Student: The target is a DUF4476 domain-containing protein from a Bacteroidota bacterium, and the sequence shown may be one domain of it.
Target sequence: MRGAWMLLVMGSLWGQSCIVASMSEVEFNYFRMEVASQSIESSRIALLKAVLPEHCLSAAQLRDLLWTLDYESSRVEVLRFAADRVYNPATLHEILEPLFTTESGKREFERWWEKWQKSRSKK
Starting binder, a nanobody numbered sequentially along the chain: QVQLQESGGGLVQAGSSLRLACAATGSSIVVLIMGWYRQAPGKQRGMVAIIDADDDTDYADSVKGRFTISRDNAKNTVYLQMNSLKPEDTATYYCHAWIVRRAGFLYLSGDYWGQGTQVTVSS

Predicted starting complex, target first:
Amino acid sequence: MRGAWMLLVMGSLWGQSCIVASMSEVEFNYFRMEVASQSIESSRIALLKAVLPEHCLSAAQLRDLLWTLDYESSRVEVLRFAADRVYNPATLHEILEPLFTTESGKREFERWWEKWQKSRSKK
Amino acid sequence: QVQLQESGGGLVQAGSSLRLACAATGSSIVVLIMGWYRQAPGKQRGMVAIIDADDDTDYADSVKGRFTISRDNAKNTVYLQMNSLKPEDTATYYCHAWIVRRAGFLYLSGDYWGQGTQVTVSS
Repeated sequence: MRGAWMLLVMGSLWGQSCIVASMSEVEFNYFRMEVASQSIESSRIALLKAVLPEHCLSAAQLRDLLWTLDYESSRVEVLRFAADRVYNPATLHEILEPLFTTESGKREFERWWEKWQKSRSKK
Repeated sequence: QVQLQESGGGLVQAGSSLRLACAATGSSIVVLIMGWYRQAPGKQRGMVAIIDADDDTDYADSVKGRFTISRDNAKNTVYLQMNSLKPEDTATYYCHAWIVRRAGFLYLSGDYWGQGTQVTVSS
């Protein structure tokens, strides 16, 4: 019996089954600091896109990562990429809303929220 | 650790073509940006071509239309197709990569360089 990979997929869960954050507080803070240390926004985005598919996040953790990005368009870009990795998605709107202060940023965020909620409830 | 292995250099006549390759190897790495730089004797090392993970490219003006960069993400390999070679293209060509590697729970990014491969174009 192959126990190692069975532990990673406990209970034969398929797809994007996030039930808990996959990084400890210490691990998350080191990763966030590595992202923030990139001096170029496109490098921050590239690093996030390389790492986040391997992890599950809380809504607060995603918020803190998006805060490393200087532009609200970048925040929406990464949000679109990573939202399905969040295990507590019902809190996303409340937790992320403060990241969007410009009219265009708020509009993009609300447009994304509406579309994403639709895709999650599709039947 | 992380190593970059270059190949494909040599001595050719003007008007000929060469194809350089560079493979990045290492455990638990993701290659974000790859590129080629060149240095002729007495000159500073200069960018020739770069390609990011989304296949967006940039070229030095002196090589546009003659050189093409591409990558194979499955092999972590970048290629430089050099057509219509001129004596002015004579240089040592260096592979560069920006790589994130996983070391335990940490994500560490850094720039890596190959040892260089000589391209000599005779008239």
Every structure and outcome discussed here is a computational prediction; none comes from a binding assay. The first trial is F105K, in CDR3. Would you kindly tell me whether this variant is a predicted gain or a loss for binding, in your view?

Tutor: Seemingly a loss, and a large one, so the starting design stays the incumbent. The binder's Phe105 packs against the target's Glu27. With Lys105, the modelling settles on no reliable placement. A lysine might be expected to like a glutamate, but the prediction suggests that charge doesn't replace the broad aromatic surface here.

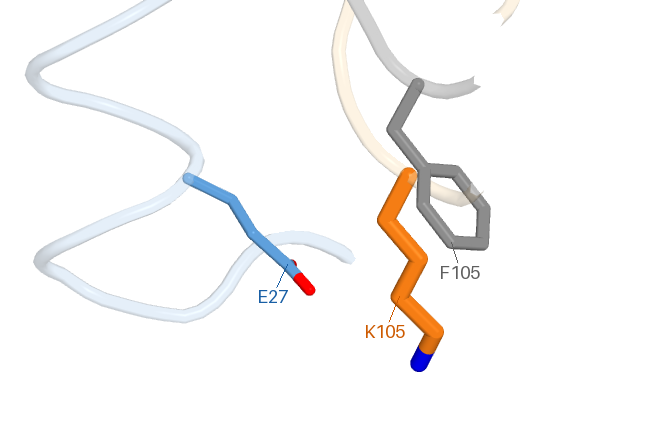
F105K on the binder, with the old side chain in gray, the new one in orange and the target's Glu27 in blue. The close-ups each come from a single predicted structure, whose polar contacts are dashed; the discussion ignores those that don't recur across predictions.

Student: Next is S109Y, also in CDR3. Does it reduce the binder's predicted affinity for the target?

Tutor: Yes, it is expected to reduce it, by a wide margin, and the incumbent is unchanged. Ser109 hydrogen-bonds to the target's Glu34 through its backbone, and its side chain bonds to Glu34 and Gln38. Once Tyr109 is in place, the model can't dock the binder with confidence. The likely reason is size: tyrosine is much bulkier than serine.

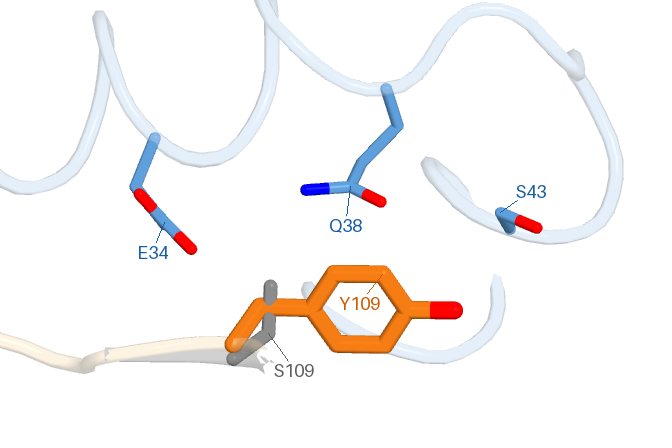
S109Y laid onto the earlier design's pose, with the target's Glu34, Gln38 and Ser43.

Student: The third trial is Y107V, in the same loop. Is the mutation predicted to be deleterious to binding of the target?

Tutor: Yes, strongly deleterious in the prediction, so it is dropped. Tyr107 packs against the target's Phe31 and Val51 and hydrogen-bonds to His55. Val107 leaves no dependable pose. Valine is smaller, has no ring and can't make a side-chain hydrogen bond, so it probably gives up both kinds of contact.

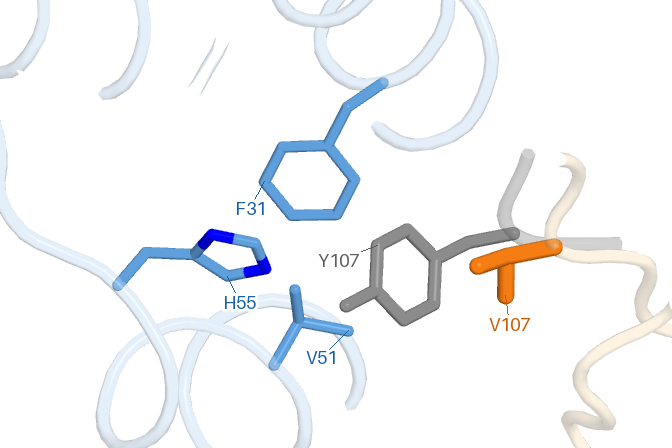
Y107V laid onto the earlier design's pose, with the target's Phe31, Val51 and His55.

Student: Back to position 109, this time with S109A. Describe its predicted binding consequence.

Tutor: Improvement. The S109A design becomes the new incumbent. Ala109 loses the serine side chain's hydrogen bonds to the target's Glu34 and Gln38, but the backbone bond to Glu34 remains. Elsewhere, the binder's Leu32 now also packs against Ala46. A plausible reading is that a small, nonpolar side chain suits this spot better than a polar one.

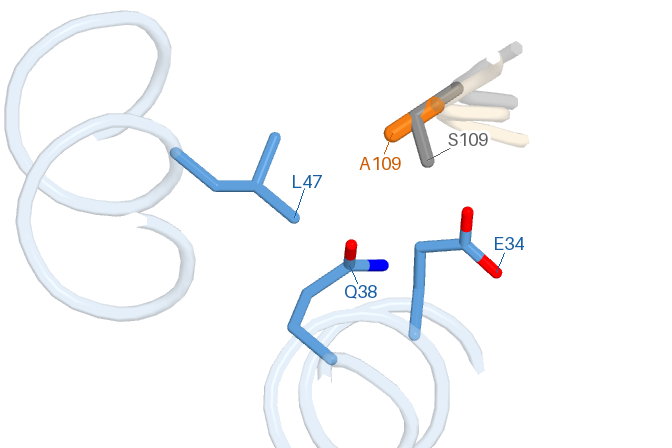
S109A on the binder, with the target's Glu34, Gln38 and Leu47.

Student: Starting from that incumbent, the next trial is W98N, at the start of CDR3. Is this variant a predicted gain or a loss for binding, in your view?

Tutor: Seemingly a loss, a plain one, and the incumbent stands. Trp98 rests on the target's Gln38 and Ser43, while Asn98 only grazes Gln38. Three CDR1 residues pick up contacts: Val30 with Ala50, Leu32 with Ser43 and Ile33 with Ile40. Phe105, however, loses Val26. The new contacts don't seem to make up for replacing a large aromatic with a small polar side chain.

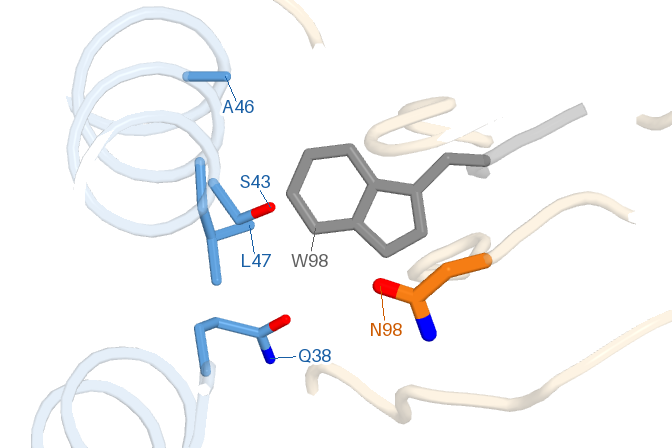
W98N on the binder, with the target's Gln38, Ser43, Ala46 and Leu47.

Student: Position 107 again, now Y107M. Does it reduce the predicted affinity for the target?

Tutor: Yes, the model expects a large reduction, and the mutation isn't kept. Tyr107 still has its packing on the target's Phe31 and Val51 and its hydrogen bond to His55. With Met107, no trustworthy pose emerges. Methionine is closer to tyrosine in length than valine is, but it too lacks a ring and a hydroxyl.

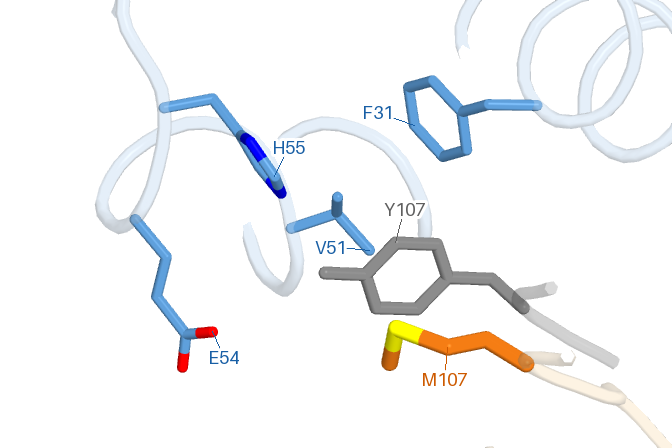
Y107M laid onto the earlier design's pose, with the target's Phe31, Val51, Glu54 and His55.

Student: What about A109I, at the position that now holds alanine? Is it predicted to be deleterious?

Tutor: Yes, severely so by the prediction, and the incumbent keeps its alanine. Ala109 offers the target's Glu34 a backbone hydrogen bond, and the model finds no convincing placement for the Ile109 version. Isoleucine is nonpolar like alanine but much larger, so bulk is the likely problem, as it may be with tyrosine here.

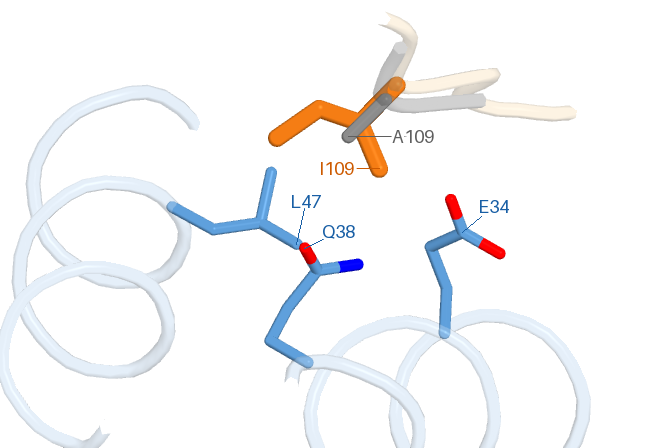
A109I laid onto the earlier design's pose, with the target's Glu34, Gln38 and Leu47.

Student: The next trial is L106K, still in CDR3. What is the predicted consequence for binding?

Tutor: Decline, and a steep one, so Leu106 stays. Both Leu106 and Lys106 pack against the target's Tyr30, though the binder's Leu32 loses its contact with Ala46. A charged side chain is probably less at home against that aromatic ring than a greasy one, but the contacts alone hardly account for so large a drop.

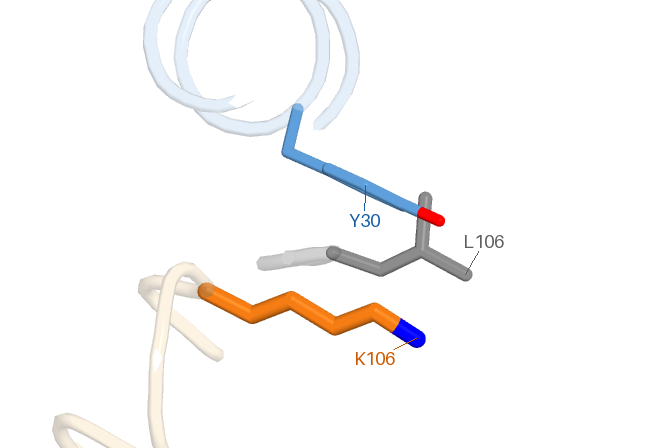
L106K on the binder, with the target's Tyr30.

Student: Now a CDR1 mutation, V30T. Would you call it a predicted gain or a loss for binding?

Tutor: Seemingly neither; the prediction is a wash, and the incumbent is retained. Val30 makes only marginal contact with the target's Ala50, and Thr30 does the same. The two side chains are similar in size, so with so little contact at stake, the swap between nonpolar and polar appears to matter little.

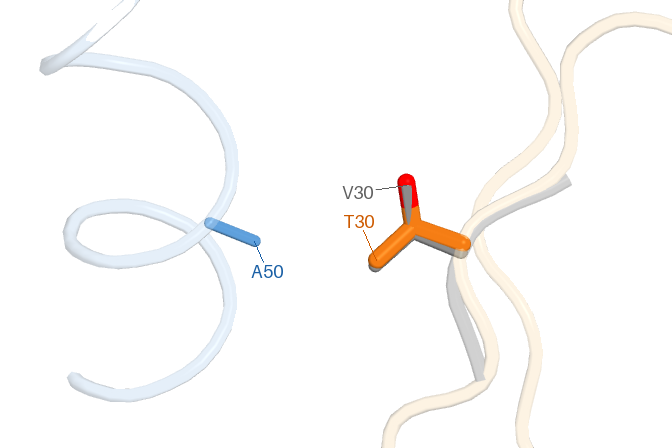
V30T on the binder, with the target's Ala50.

Student: Y107F keeps the ring and removes only the hydroxyl. Does it reduce the predicted affinity?

Tutor: Yes, it is predicted to cut it heavily, and Tyr107 remains in the incumbent. Tyr107 combines packing on the target's Phe31 and Val51 with a hydrogen bond to His55. Phe107 can't make that bond, and the model loses confidence in the pose. This is the most telling comparison at 107: it suggests that the ring isn't enough without the hydroxyl.

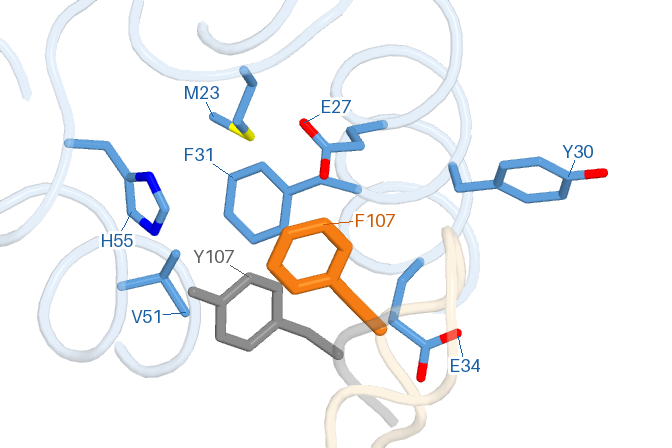
Y107F on the binder, with surrounding target residues including Phe31, Val51 and His55.

Student: Next door is L108W. Is this mutation predicted to be deleterious to binding?

Tutor: Yes, markedly deleterious in the model, and it isn't carried forward. Leu108 and Trp108 both touch the target's Glu34 only lightly. The changes lie elsewhere: Leu32 gains Ala50, Ala109 gains Leu47, and Phe105 swaps Val26 and Tyr30 for His55. Perhaps the bulky tryptophan disturbs its neighbors, with Phe105 losing good contacts as a result.

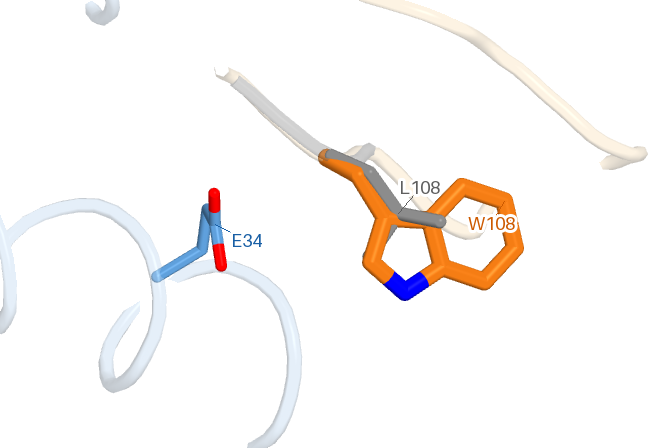
L108W on the binder, with the target's Glu34.

Student: The same position, now with a positive charge: L108R. What is its predicted binding consequence?

Tutor: Decline, a plain one, so the incumbent keeps Leu108. Where Leu108 merely skims the target's Glu34, Arg108 forms a salt bridge with it. That looks like a better contact, yet the predicted ranking falls, and the contacts don't show why. A new salt bridge is no guarantee of stronger predicted binding.

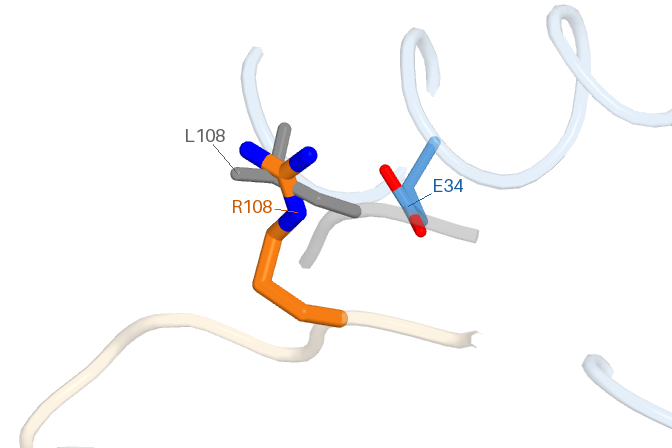
L108R on the binder, with the target's Glu34.

Student: Position 105 returns with F105I. Is this a predicted gain or a loss for binding, in your view?

Tutor: Seemingly a loss, though not as severe as the predicted one for lysine, and Phe105 stays in the incumbent. Phe105 now packs against the target's Val26, Glu27 and Tyr30, while Ile105 keeps only Tyr30. A new salt bridge between the binder's Asp54 and the target's Lys49 doesn't appear to compensate. Isoleucine is nonpolar but smaller than phenylalanine, and probably covers less of the surface.

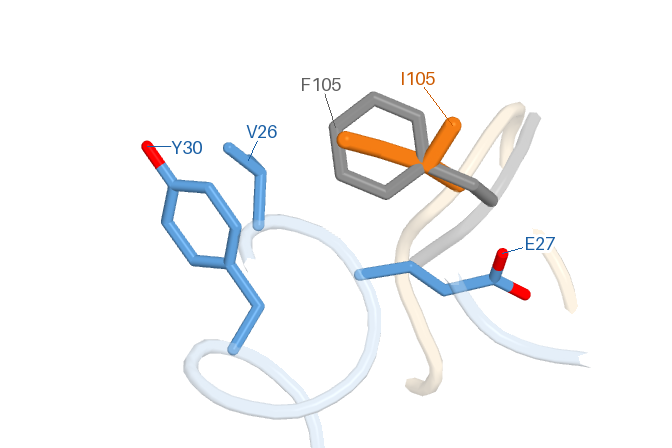
F105I on the binder, with the target's Val26, Glu27 and Tyr30.

Student: The next trial moves to CDR2, with D56S. Does it reduce the predicted affinity for the target?

Tutor: No, it is predicted to raise it, and the D56S design becomes the new incumbent. Neither Asp56 nor Ser56 has a steady contact with the target. The mutation removes a negative charge, but nothing in the contacts explains the benefit, so the reason stays open.

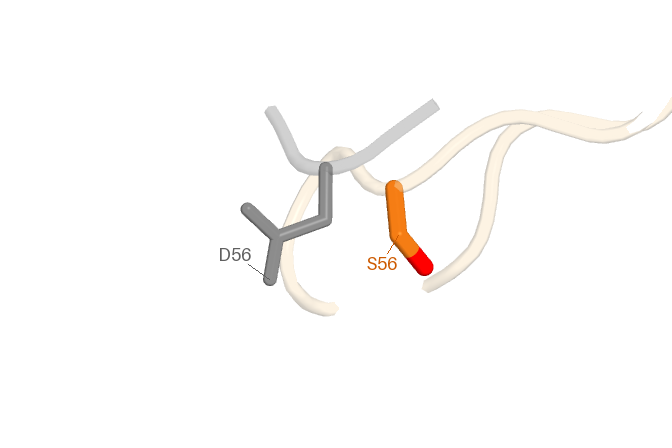
D56S on the binder, with no target residue close enough to be drawn.

Student: On that incumbent, W98F trades one aromatic for another. Is it predicted to be deleterious?

Tutor: No; the prediction has it as advantageous, and it becomes the new incumbent. Phe98 packs on the target's Gln38 and Ser43, just as Trp98 does, but the whole pose shifts. Leu32 gains Leu47, Ile33 gains Ala46 and Ala109 gains Leu47. The smaller ring may let the binder settle into these extra contacts while keeping an aromatic at 98.

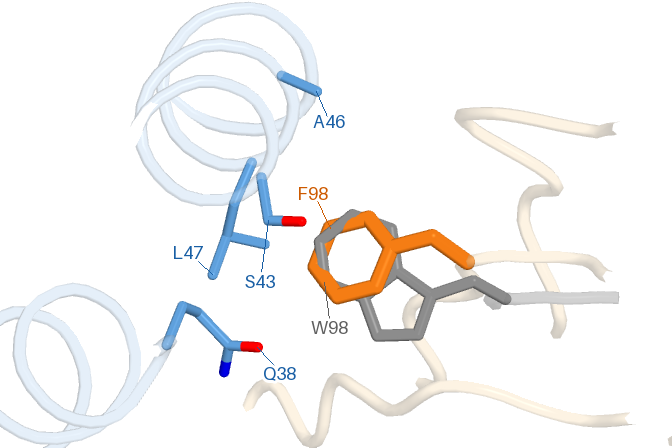
W98F on the binder, with the target's Gln38, Ser43, Ala46 and Leu47.

Student: And F98L, at the same position? A verdict on the predicted consequence, please.

Tutor: Decline, of plain size, and Phe98 is kept. Leu98 still packs on the target's Ser43 but loses Gln38, and the binder's Leu32 loses Ala50. Leucine is nonpolar but has no flat ring, which probably makes it a poorer cover here.

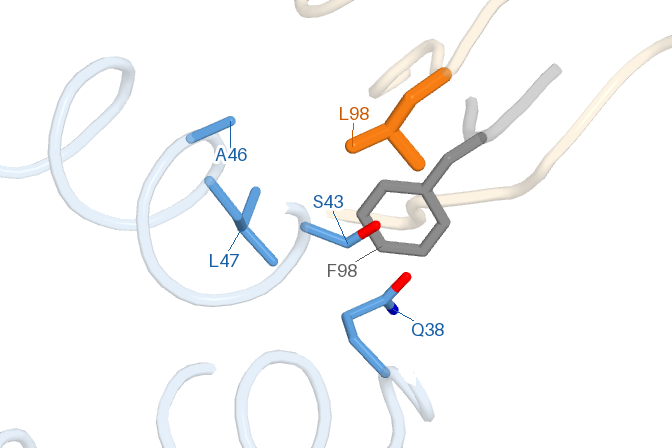
F98L on the binder, with the target's Gln38, Ser43, Ala46 and Leu47.

Student: Which design is the overall best, then?

Tutor: The last incumbent, which carries S109A, D56S and W98F. It is predicted to be far better than the starting design, with a confidently modelled interface.
Final binder: QVQLQESGGGLVQAGSSLRLACAATGSSIVVLIMGWYRQAPGKQRGMVAIIDADDSTDYADSVKGRFTISRDNAKNTVYLQMNSLKPEDTATYYCHAFIVRRAGFLYLAGDYWGQGTQVTVSS

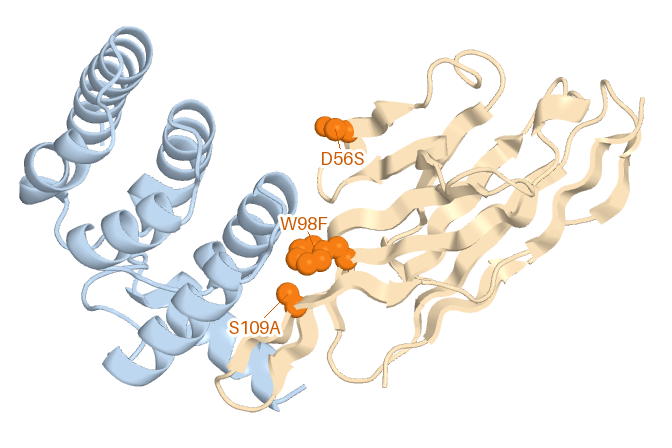
The whole final complex, with the target in pale blue, the binder in pale orange and the changed side chains as orange spheres.

Student: What does this target want from a binder?

Tutor: The predictions favor a largely nonpolar CDR3 surface with one well-placed polar group. Position 107 wants tyrosine: it packs on the target's Phe31 and Val51 and bonds to His55, and valine, methionine and phenylalanine all fare far worse. Position 105 wants phenylalanine, against Glu27 and Tyr30; isoleucine is worse and lysine far worse. Position 98 wants an aromatic over Gln38 and Ser43, with phenylalanine ahead of tryptophan, and leucine and asparagine falling short of the aromatics they replace.

Position 109 wants something small. Alanine beats serine, keeps the backbone bond to Glu34 and, in the final design, packs on Leu47; tyrosine and isoleucine are best avoided. Leucine at 106 suits Tyr30 better than lysine does. At 108, leucine is favored over tryptophan and arginine, even though arginine gains a salt bridge. Leu32 and Ile33 in CDR1 and Val100 in CDR3 also line the final interface, around Ala46, Leu47 and Ala50, but no trial changes them, so their best side chains remain untested. Position 30 tolerates valine or threonine, and serine at 56 helps for reasons the contacts don't reveal.

The main things to avoid are bulk at 109, loss of the hydroxyl at 107, and trust in an added charge merely because an opposite one is nearby.